The binder covers a mostly helical surface of an acyl-CoA-binding protein from Flavobacteriaceae, where acidic side chains lie among hydrophobic and other polar ones.

Target sequence: MNRAFDEAVRLASNTAKKLPPDIRLALYARYKHATQRNHIVAFDQLADNDLRGAFKYNAMIQVRGLSITEAKVEYIDLVNMHIRD

The binder is a nanobody, starting from this sequence: QVQLVESGGGLVQAGGSLRLSCAASGISFSNYFLAWYRQDPGKQRALVARITRSGITLYDDSVKGRFTISRDNAKNTVHLQMNSLKPEDTAVYYCNARGVSPGQEYWGQGTQVTVSS

Predicted starting complex, target first:
Amino acid sequence: MNRAFDEAVRLASNTAKKLPPDIRLALYARYKHATQRNHIVAFDQLADNDLRGAFKYNAMIQVRGLSITEAKVEYIDLVNMHIRD
Amino acid sequence: QVQLVESGGGLVQAGGSLRLSCAASGISFSNYFLAWYRQDPGKQRALVARITRSGITLYDDSVKGRFTISRDNAKNTVHLQMNSLKPEDTAVYYCNARGVSPGQEYWGQGTQVTVSS
Repeated sequence: MNRAFDEAVRLASNTAKKLPPDIRLALYARYKHATQRNHIVAFDQLADNDLRGAFKYNAMIQVRGLSITEAKVEYIDLVNMHIRD
Repeated sequence: QVQLVESGGGLVQAGGSLRLSCAASGISFSNYFLAWYRQDPGKQRALVARITRSGITLYDDSVKGRFTISRDNAKNTVHLQMNSLKPEDTAVYYCNARGVSPGQEYWGQGTQVTVSS
């Protein structure tokens, strides 16, 4: 699992593809959750009241119930479906 | 109107098998992460098995080697093949579909599985 996740992260970091905003948010939230960088309250307090900050907050709330392993598996799926050739 | 409908539950003797099915209307399963959860009285729903859009599977340790999740996007269904059933597998089983975006999550109404000794 960790090797597959690390490869997926490398592919996502190196891709030249333009991804739709919902896919970018889905990758963002699962990455943050899988790496335990998922503090929400301070995140919300630091952002201006713009729509981008609200979308990131909602994306983080949506995945907070996943285990670390589930977040990694869903991240790999997103890379497989939208990035990997 | 999104609707998930489970079937295939029932009463079975220990060591037996059941195949749970879940059919969806109002969404295309091909776009969703699919899962089976179970719920015991007074507890939160617990993941039993998950299958991603690209076919990656994840199982709770207690069911590995006995249960198999599969999806049929053409029929818009997800299945749980439950073999070597034990009394501790007794629970209400729920079909779950989760999309990539917030707010895209749907649940079935549940199907009872009861395993007698």

Residues are numbered sequentially along each chain, not by an antibody scheme. All structures and changes in binding come from computation, not laboratory measurement.

At the start, the binder's CDR2 loop lies along the target helix spanning T69 to H82, joined by F33 from CDR1 and L47 from the framework. CDR3 reaches target N58, Q62, L66 and L78. Each variant is made from, and compared with, the best design so far, called the parent.

## Variant 1

What happens with R50K in CDR2 and P102T in CDR3?

Result: The variant is a better predicted binder and becomes the parent. Lysine keeps arginine's salt bridges to target E70 and E74 and also rests against E70. Threonine gives up proline's packing on target N58 and Q62, while binder S101 and S54 gain hydrogen bonds to target D22 and N80, respectively. Removing proline may let CDR3 settle differently, but either mutation could account for the gain.

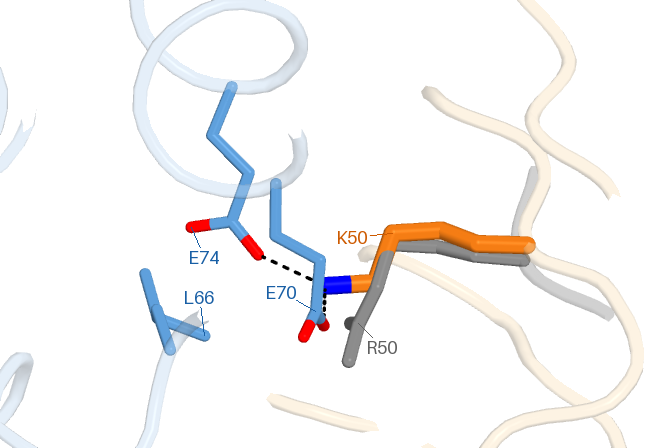
R50K beside target L66, E70 and E74, with the old side chain gray, the new one orange and target residues blue. In every panel, a dashed line is a polar contact in that particular model; some don't hold up in repeat predictions, and the text doesn't count them.

## Variant 2

How does the parent respond to R53G in CDR2 and G103R in CDR3?

Result: This is a far poorer predicted binder. Glycine keeps the backbone hydrogen bond to target D77 but loses arginine's salt bridge to D77, packing against M81 and hydrogen bond to H82. The new R103 leans on target Q62. The cost could come from stripping position 53, enlarging position 103, or both.

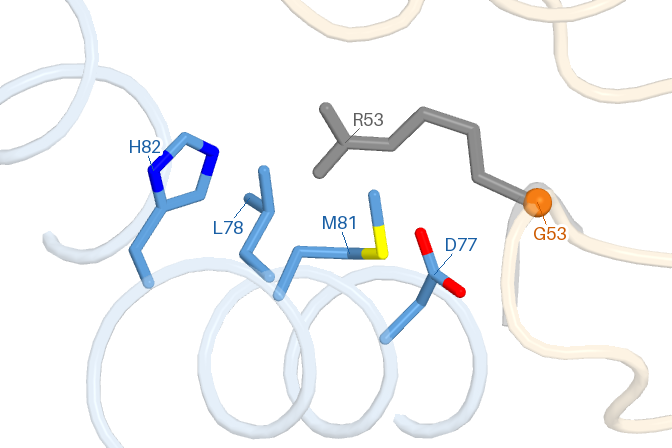
R53G near target D77, M81 and H82.

## Variant 3

What follows from T52N in CDR2 with V100K in CDR3?

Result: The pair gives a much poorer predicted binder. In the parent, T52 packs against and hydrogen-bonds to target D77, while V100 grazes target A26, R30 and L78. The variant cannot be placed reliably, so its contacts are unknown. Asparagine may fit badly, or lysine may be repelled by R30.

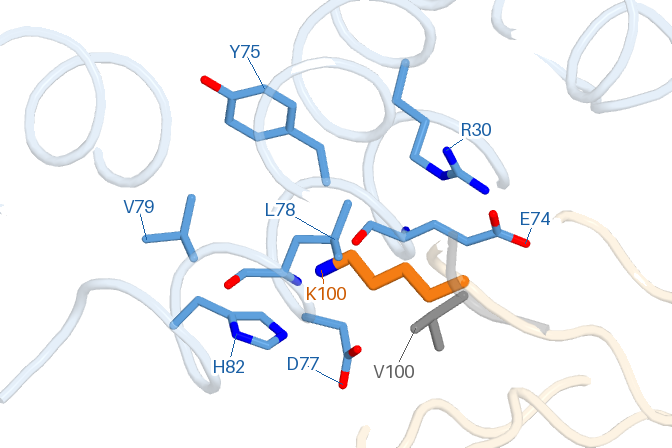
V100K, overlaid on the parent's pose, near target R30, E74 and L78.

## Variant 4

How does R53L in CDR2 fare alongside R98N in CDR3?

Result: Predicted binding is about the same, and the parent stays. Leucine retains the backbone hydrogen bond to target D77 and the contact with M81, suggesting that the charge at 53 is dispensable. N98 hydrogen-bonds to target Q62 but loses arginine's contact with L66. New contacts, including binder F33 against target L78, may offset the losses.

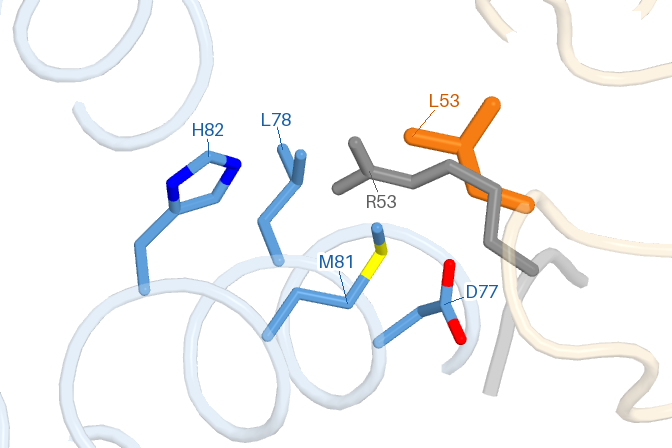
R53L near target D77, M81 and H82.

## Variant 5

What do the added methyl groups of S54T in CDR2 and S101T in CDR3 do?

Result: The variant is a comparable predicted binder and is not kept. T54 preserves serine's hydrogen bonding to target D77 and trades a hydrogen bond to N80 for packing. T101 still touches target D22 but no longer hydrogen-bonds to it. These modest exchanges appear to leave the interface in balance.

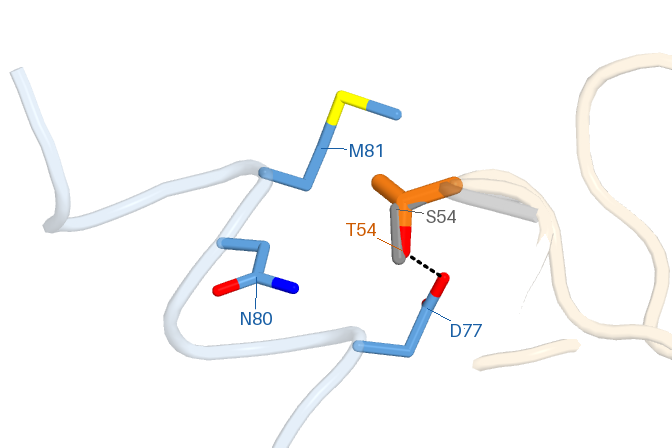
S54T beside target D77, N80 and M81.

## Variant 6

What is the effect of F33Y in CDR1 with K50V in CDR2?

Result: They make a far poorer predicted binder. Tyrosine keeps the ring against target E74 and D77 and adds hydrogen bonds. Valine, short and uncharged, loses lysine's salt bridges to target E70 and E74 and finds no lasting contact. Removing the positive charge from this acidic patch is the likelier cause.

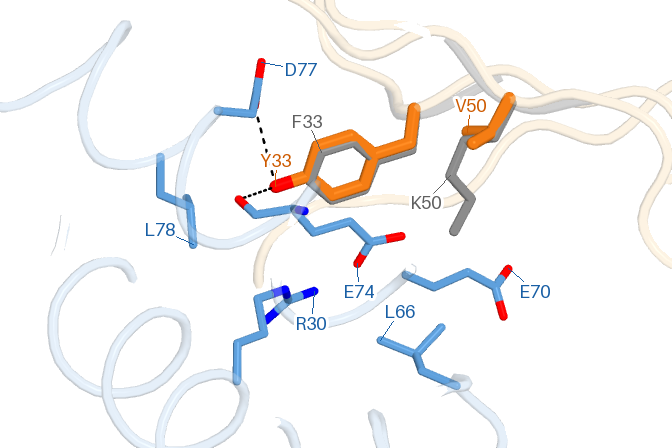
F33Y and K50V near target E70, E74 and D77.

## Variant 7

How do L58E in CDR2 and V100Y in CDR3 affect the design?

Result: It becomes a much poorer predicted binder, with no dependable pose. The parent's L58 lies against target T69 and E70, so glutamate there would plausibly bring like charges together. Tyrosine also adds bulk where V100 only brushes the target.

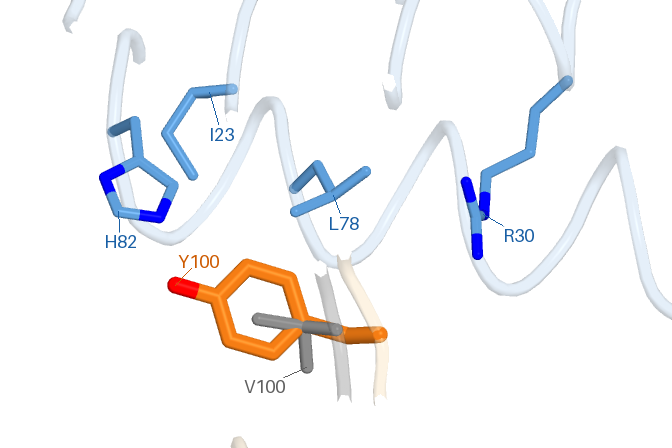
V100Y near target I23, R30, L78 and H82.

## Variant 8

What comes of I56L in CDR2 with T102E in CDR3?

Result: A far poorer predicted binder emerges. In the parent, I56 rests on target V73 and I76, and T102 skims target Q62. Leucine branches differently and glutamate adds negative charge, but the variant's placement is too uncertain for contacts to explain the loss.

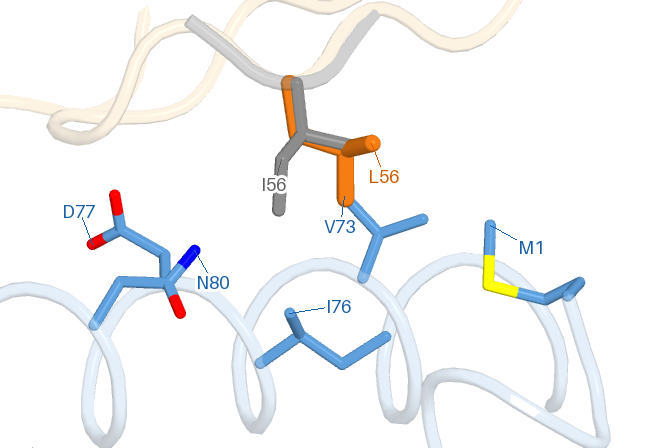
I56L, overlaid on the parent's pose, near target V73, I76 and D77.

## Variant 9

What happens when T52R and V100Q lengthen side chains in CDR2 and CDR3?

Result: The variant is a much poorer predicted binder, and no trustworthy pose is found. Although arginine could in principle pair with target D77, it may not fit the space where threonine meets that residue. Glutamine also puts a polar group near hydrophobic target L78.

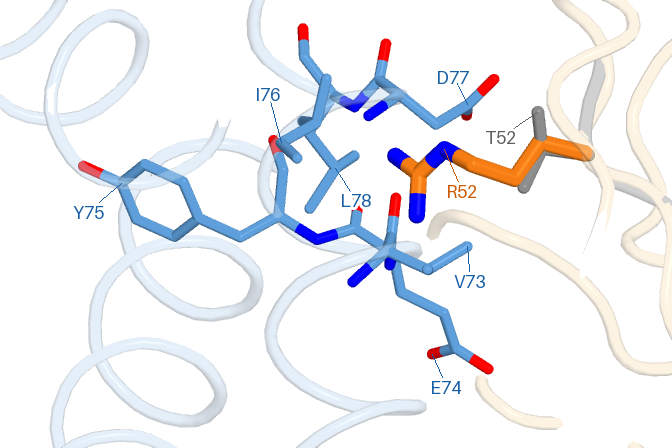
T52R, overlaid on the parent's pose, near target V73, E74 and D77.

## Variant 10

How does L58N in CDR2 combine with G103L in CDR3?

Result: The combination is a far poorer predicted binder. Asparagine only grazes target T69, where leucine packs against T69 and E70, and binder L47 also loses E70. L103 makes no stable contact, and binder S101 parts from target D22. Lost packing in either region may be responsible.

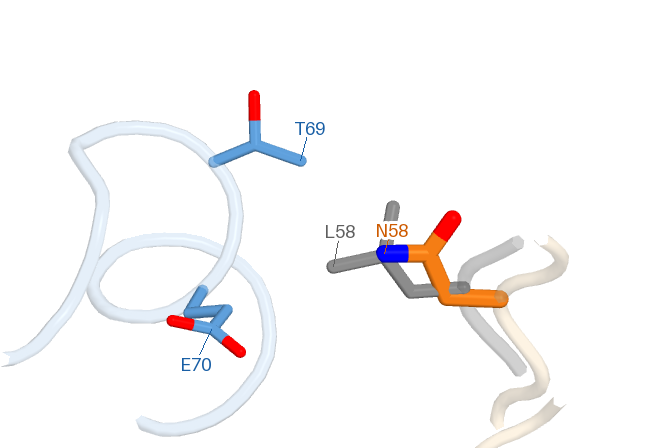
L58N beside target T69 and E70.

## Variant 11

What do S54M in CDR2 and T102F in CDR3 change?

Result: They yield a better predicted binder, which becomes the parent. Methionine gives up serine's side-chain hydrogen bonds but keeps the backbone bond to target D77 and lies across D77, N80 and M81. Phenylalanine reaches target N58 and I61, whereas threonine hardly meets the surface. Elsewhere, binder Y37 and G99 gain hydrogen bonds to target E70 and R30, respectively, and binder R98 forms a salt bridge with target E74. Broader packing plausibly helps, though the credit cannot be divided.

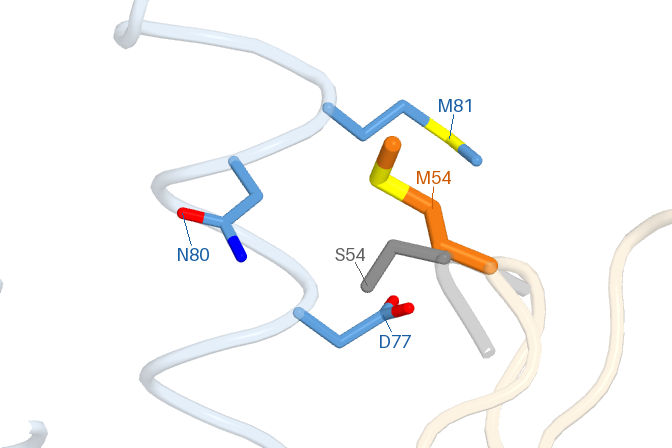
S54M beside target D77, N80 and M81.

## Variant 12

What if T52S removes a methyl group in CDR2 while G99A adds one in CDR3?

Result: This is a much poorer predicted binder. Serine keeps the hydrogen bond to target D77 but loses threonine's contact with V73. Alanine loses glycine's backbone hydrogen bonds to target R30 and Q62, and the salt bridge from binder R98 to target E74 disappears. Both reduced packing and a disturbed CDR3 backbone are plausible causes.

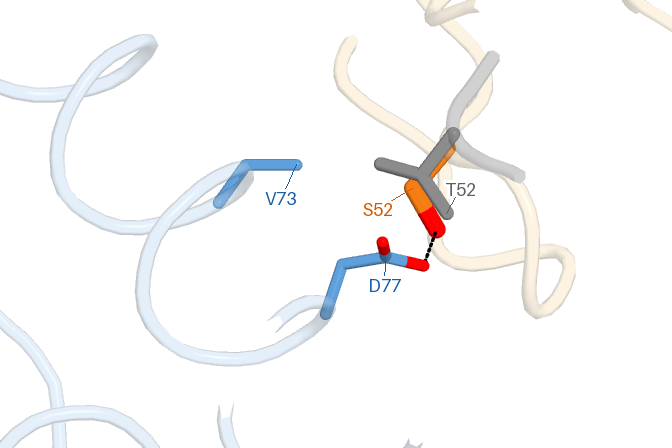
T52S beside target V73 and D77.

## Variant 13

How does the parent take K50R and M54T, both in CDR2?

Result: The variant is a far poorer predicted binder. Arginine keeps a salt bridge to target E70 but not E74, and binder Y37 loses its hydrogen bond to E70. Threonine still touches target D77, N80 and M81. The contacts point toward position 50, although arginine does reach E74 in the starting design, so its effect may depend on its surroundings.

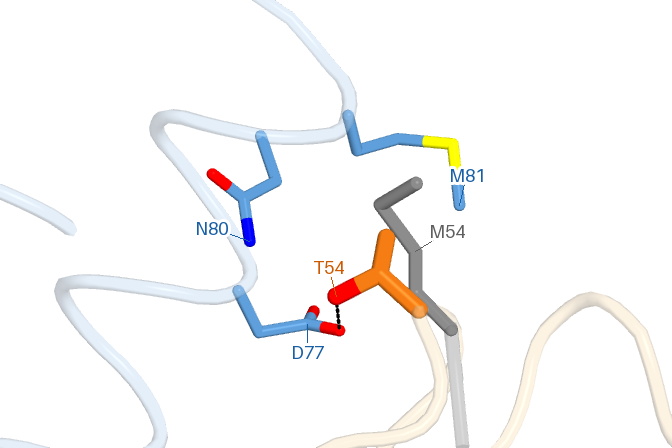
M54T beside target D77, N80 and M81.

## Variant 14

What follows from F33L in CDR1 and T52D in CDR2?

Result: The design is a much poorer predicted binder and adopts a different pose. Binder residue 33 moves from target E74 and D77 to N80 and M81, while residue 52 leaves target V73 and D77 and merely brushes M81. Repulsion between the new aspartate and D77 could drive the shift, as could loss of the aromatic ring.

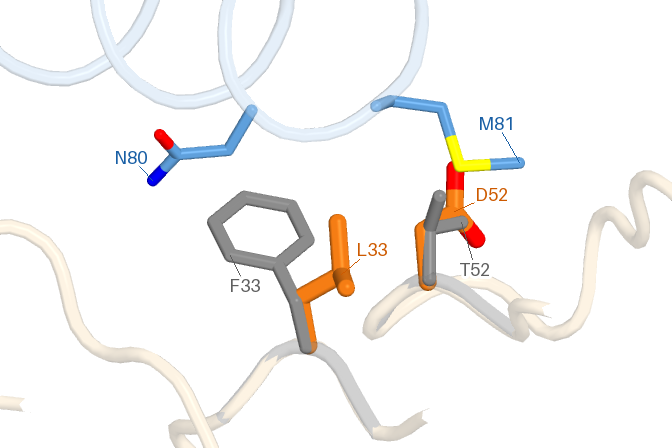
F33L and T52D near target N80 and M81, with the parent overlaid on the new pose.

## Variant 15

How do tyrosines fare when introduced by T52Y in CDR2 and F102Y in CDR3?

Result: They give a far poorer predicted binder that cannot be positioned with confidence. A large ring probably crowds the place where T52 meets target V73 and D77. The extra hydroxyl at 102, where the parent touches target N58 and I61, cannot be judged separately.

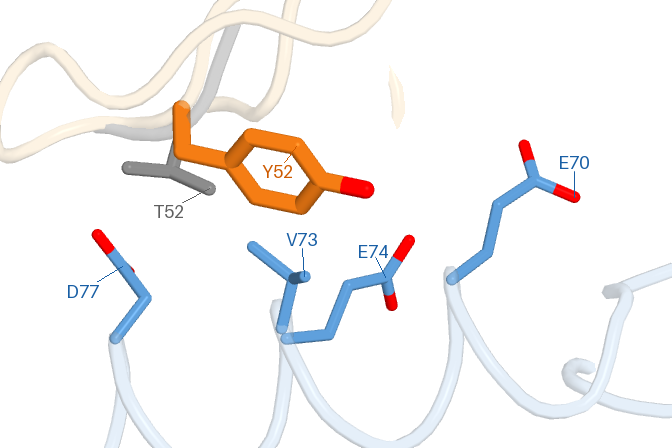
T52Y near target E70, V73, E74 and D77.

## Variant 16

What is the effect of the neighboring CDR2 mutations T52V and R53K?

Result: Predicted binding is essentially unchanged, and the parent is retained. Valine, shaped like threonine, keeps the packing against target V73 and D77 without the hydrogen bond. Lysine keeps the backbone bond to target D77 and contact with M81, but loses the salt bridge and the H82 hydrogen bond. Shape appears to matter more here than polar side-chain contacts.

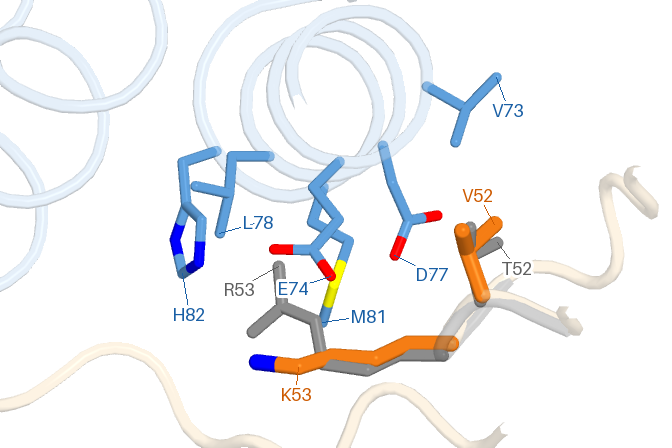
T52V and R53K near target V73, D77, M81 and H82.

## Variant 17

What comes of L58D in CDR2 with F102L in CDR3?

Result: The pair makes a much poorer predicted binder whose pose is uncertain. The parent's L58 covers target T69, E70 and V73, and aspartate would replace that hydrophobic contact with an acid close to E70. Leucine at 102 may also cover target N58 and I61 less well than the ring does.

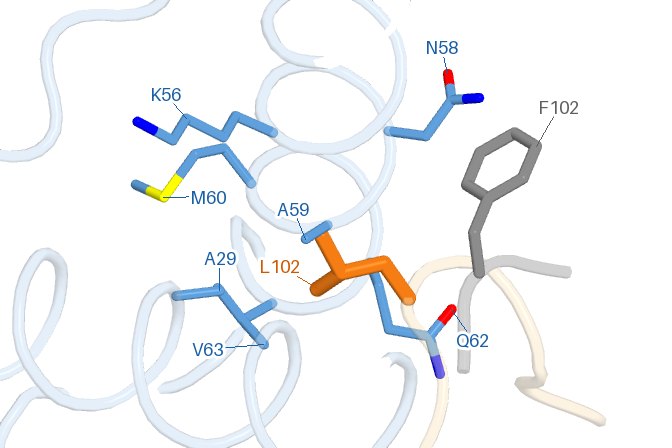
F102L, overlaid on the parent's pose, near target N58, Q62 and V63.

## Variant 18

How does CDR2 respond to T52Y with L58F?

Result: This variant is a far poorer predicted binder, with no reliable placement. Both rings replace smaller side chains that meet target V73. The outcome echoes variant 15 and suggests crowding at 52, leaving the effect of phenylalanine at 58 unresolved.

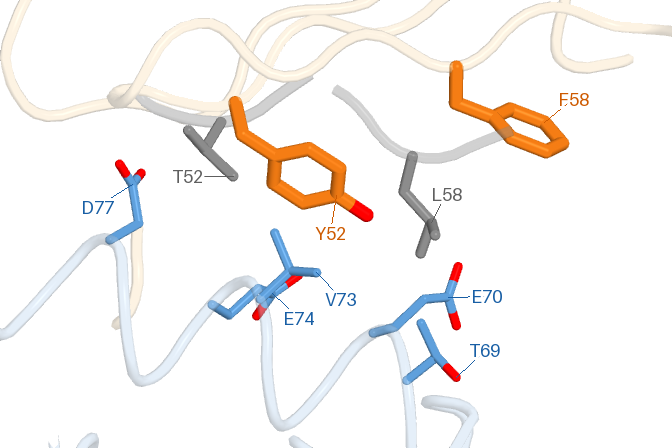
T52Y and L58F near target T69, E70, V73 and D77.

## Variant 19

What happens with T52K and I56V, both in CDR2?

Result: They produce a much poorer predicted binder, and its contacts cannot be assigned. In the parent, T52 and I56 both lie against target D77. Lysine may be too long for position 52 despite its complementary charge, and valine shortens the reach of position 56.

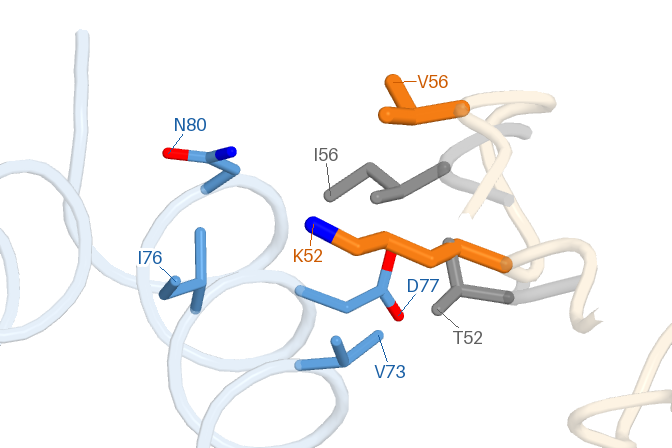
T52K and I56V near target V73, I76, D77 and N80.

## What this target wants

The best design is variant 11, a far better predicted binder than the start, with a confidently modelled interface. It carries R50K, S54M and P102F, the last by way of threonine.

Final sequence: QVQLVESGGGLVQAGGSLRLSCAASGISFSNYFLAWYRQDPGKQRALVAKITRMGITLYDDSVKGRFTISRDNAKNTVHLQMNSLKPEDTAVYYCNARGVSFGQEYWGQGTQVTVSS

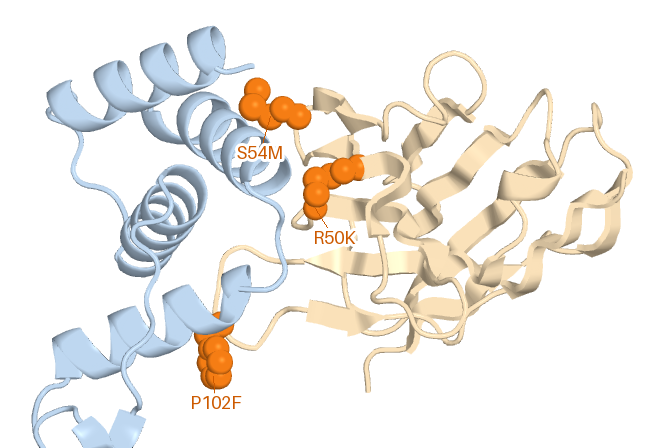
The final complex, with the target pale blue, the binder pale orange and side chains that differ from the start as orange spheres.

Because the mutations come in pairs, preferences at single positions are inferences. The predictions favor a CDR2 fitted closely to the target's acidic helix, with lysine at binder position 50 facing target E70 and E74 and a small, beta-branched threonine or valine at 52 against target V73 and D77. Binder positions 53 and 54 hold D77 through their backbones. Arginine, lysine or leucine at 53 can reach target M81, and methionine at 54 spreads over target D77, N80 and M81.

Around this core, the predictions favor hydrophobic packing from binder F33, I56 and L58. In CDR3 they favor phenylalanine at 102 against target N58 and I61, and glycines at 99 and 103, whose backbones bond to target Q62.

They argue against removing the positive charge at binder position 50, placing long, bulky or acidic side chains at 52, making 58 polar or acidic, and enlarging those CDR3 glycines.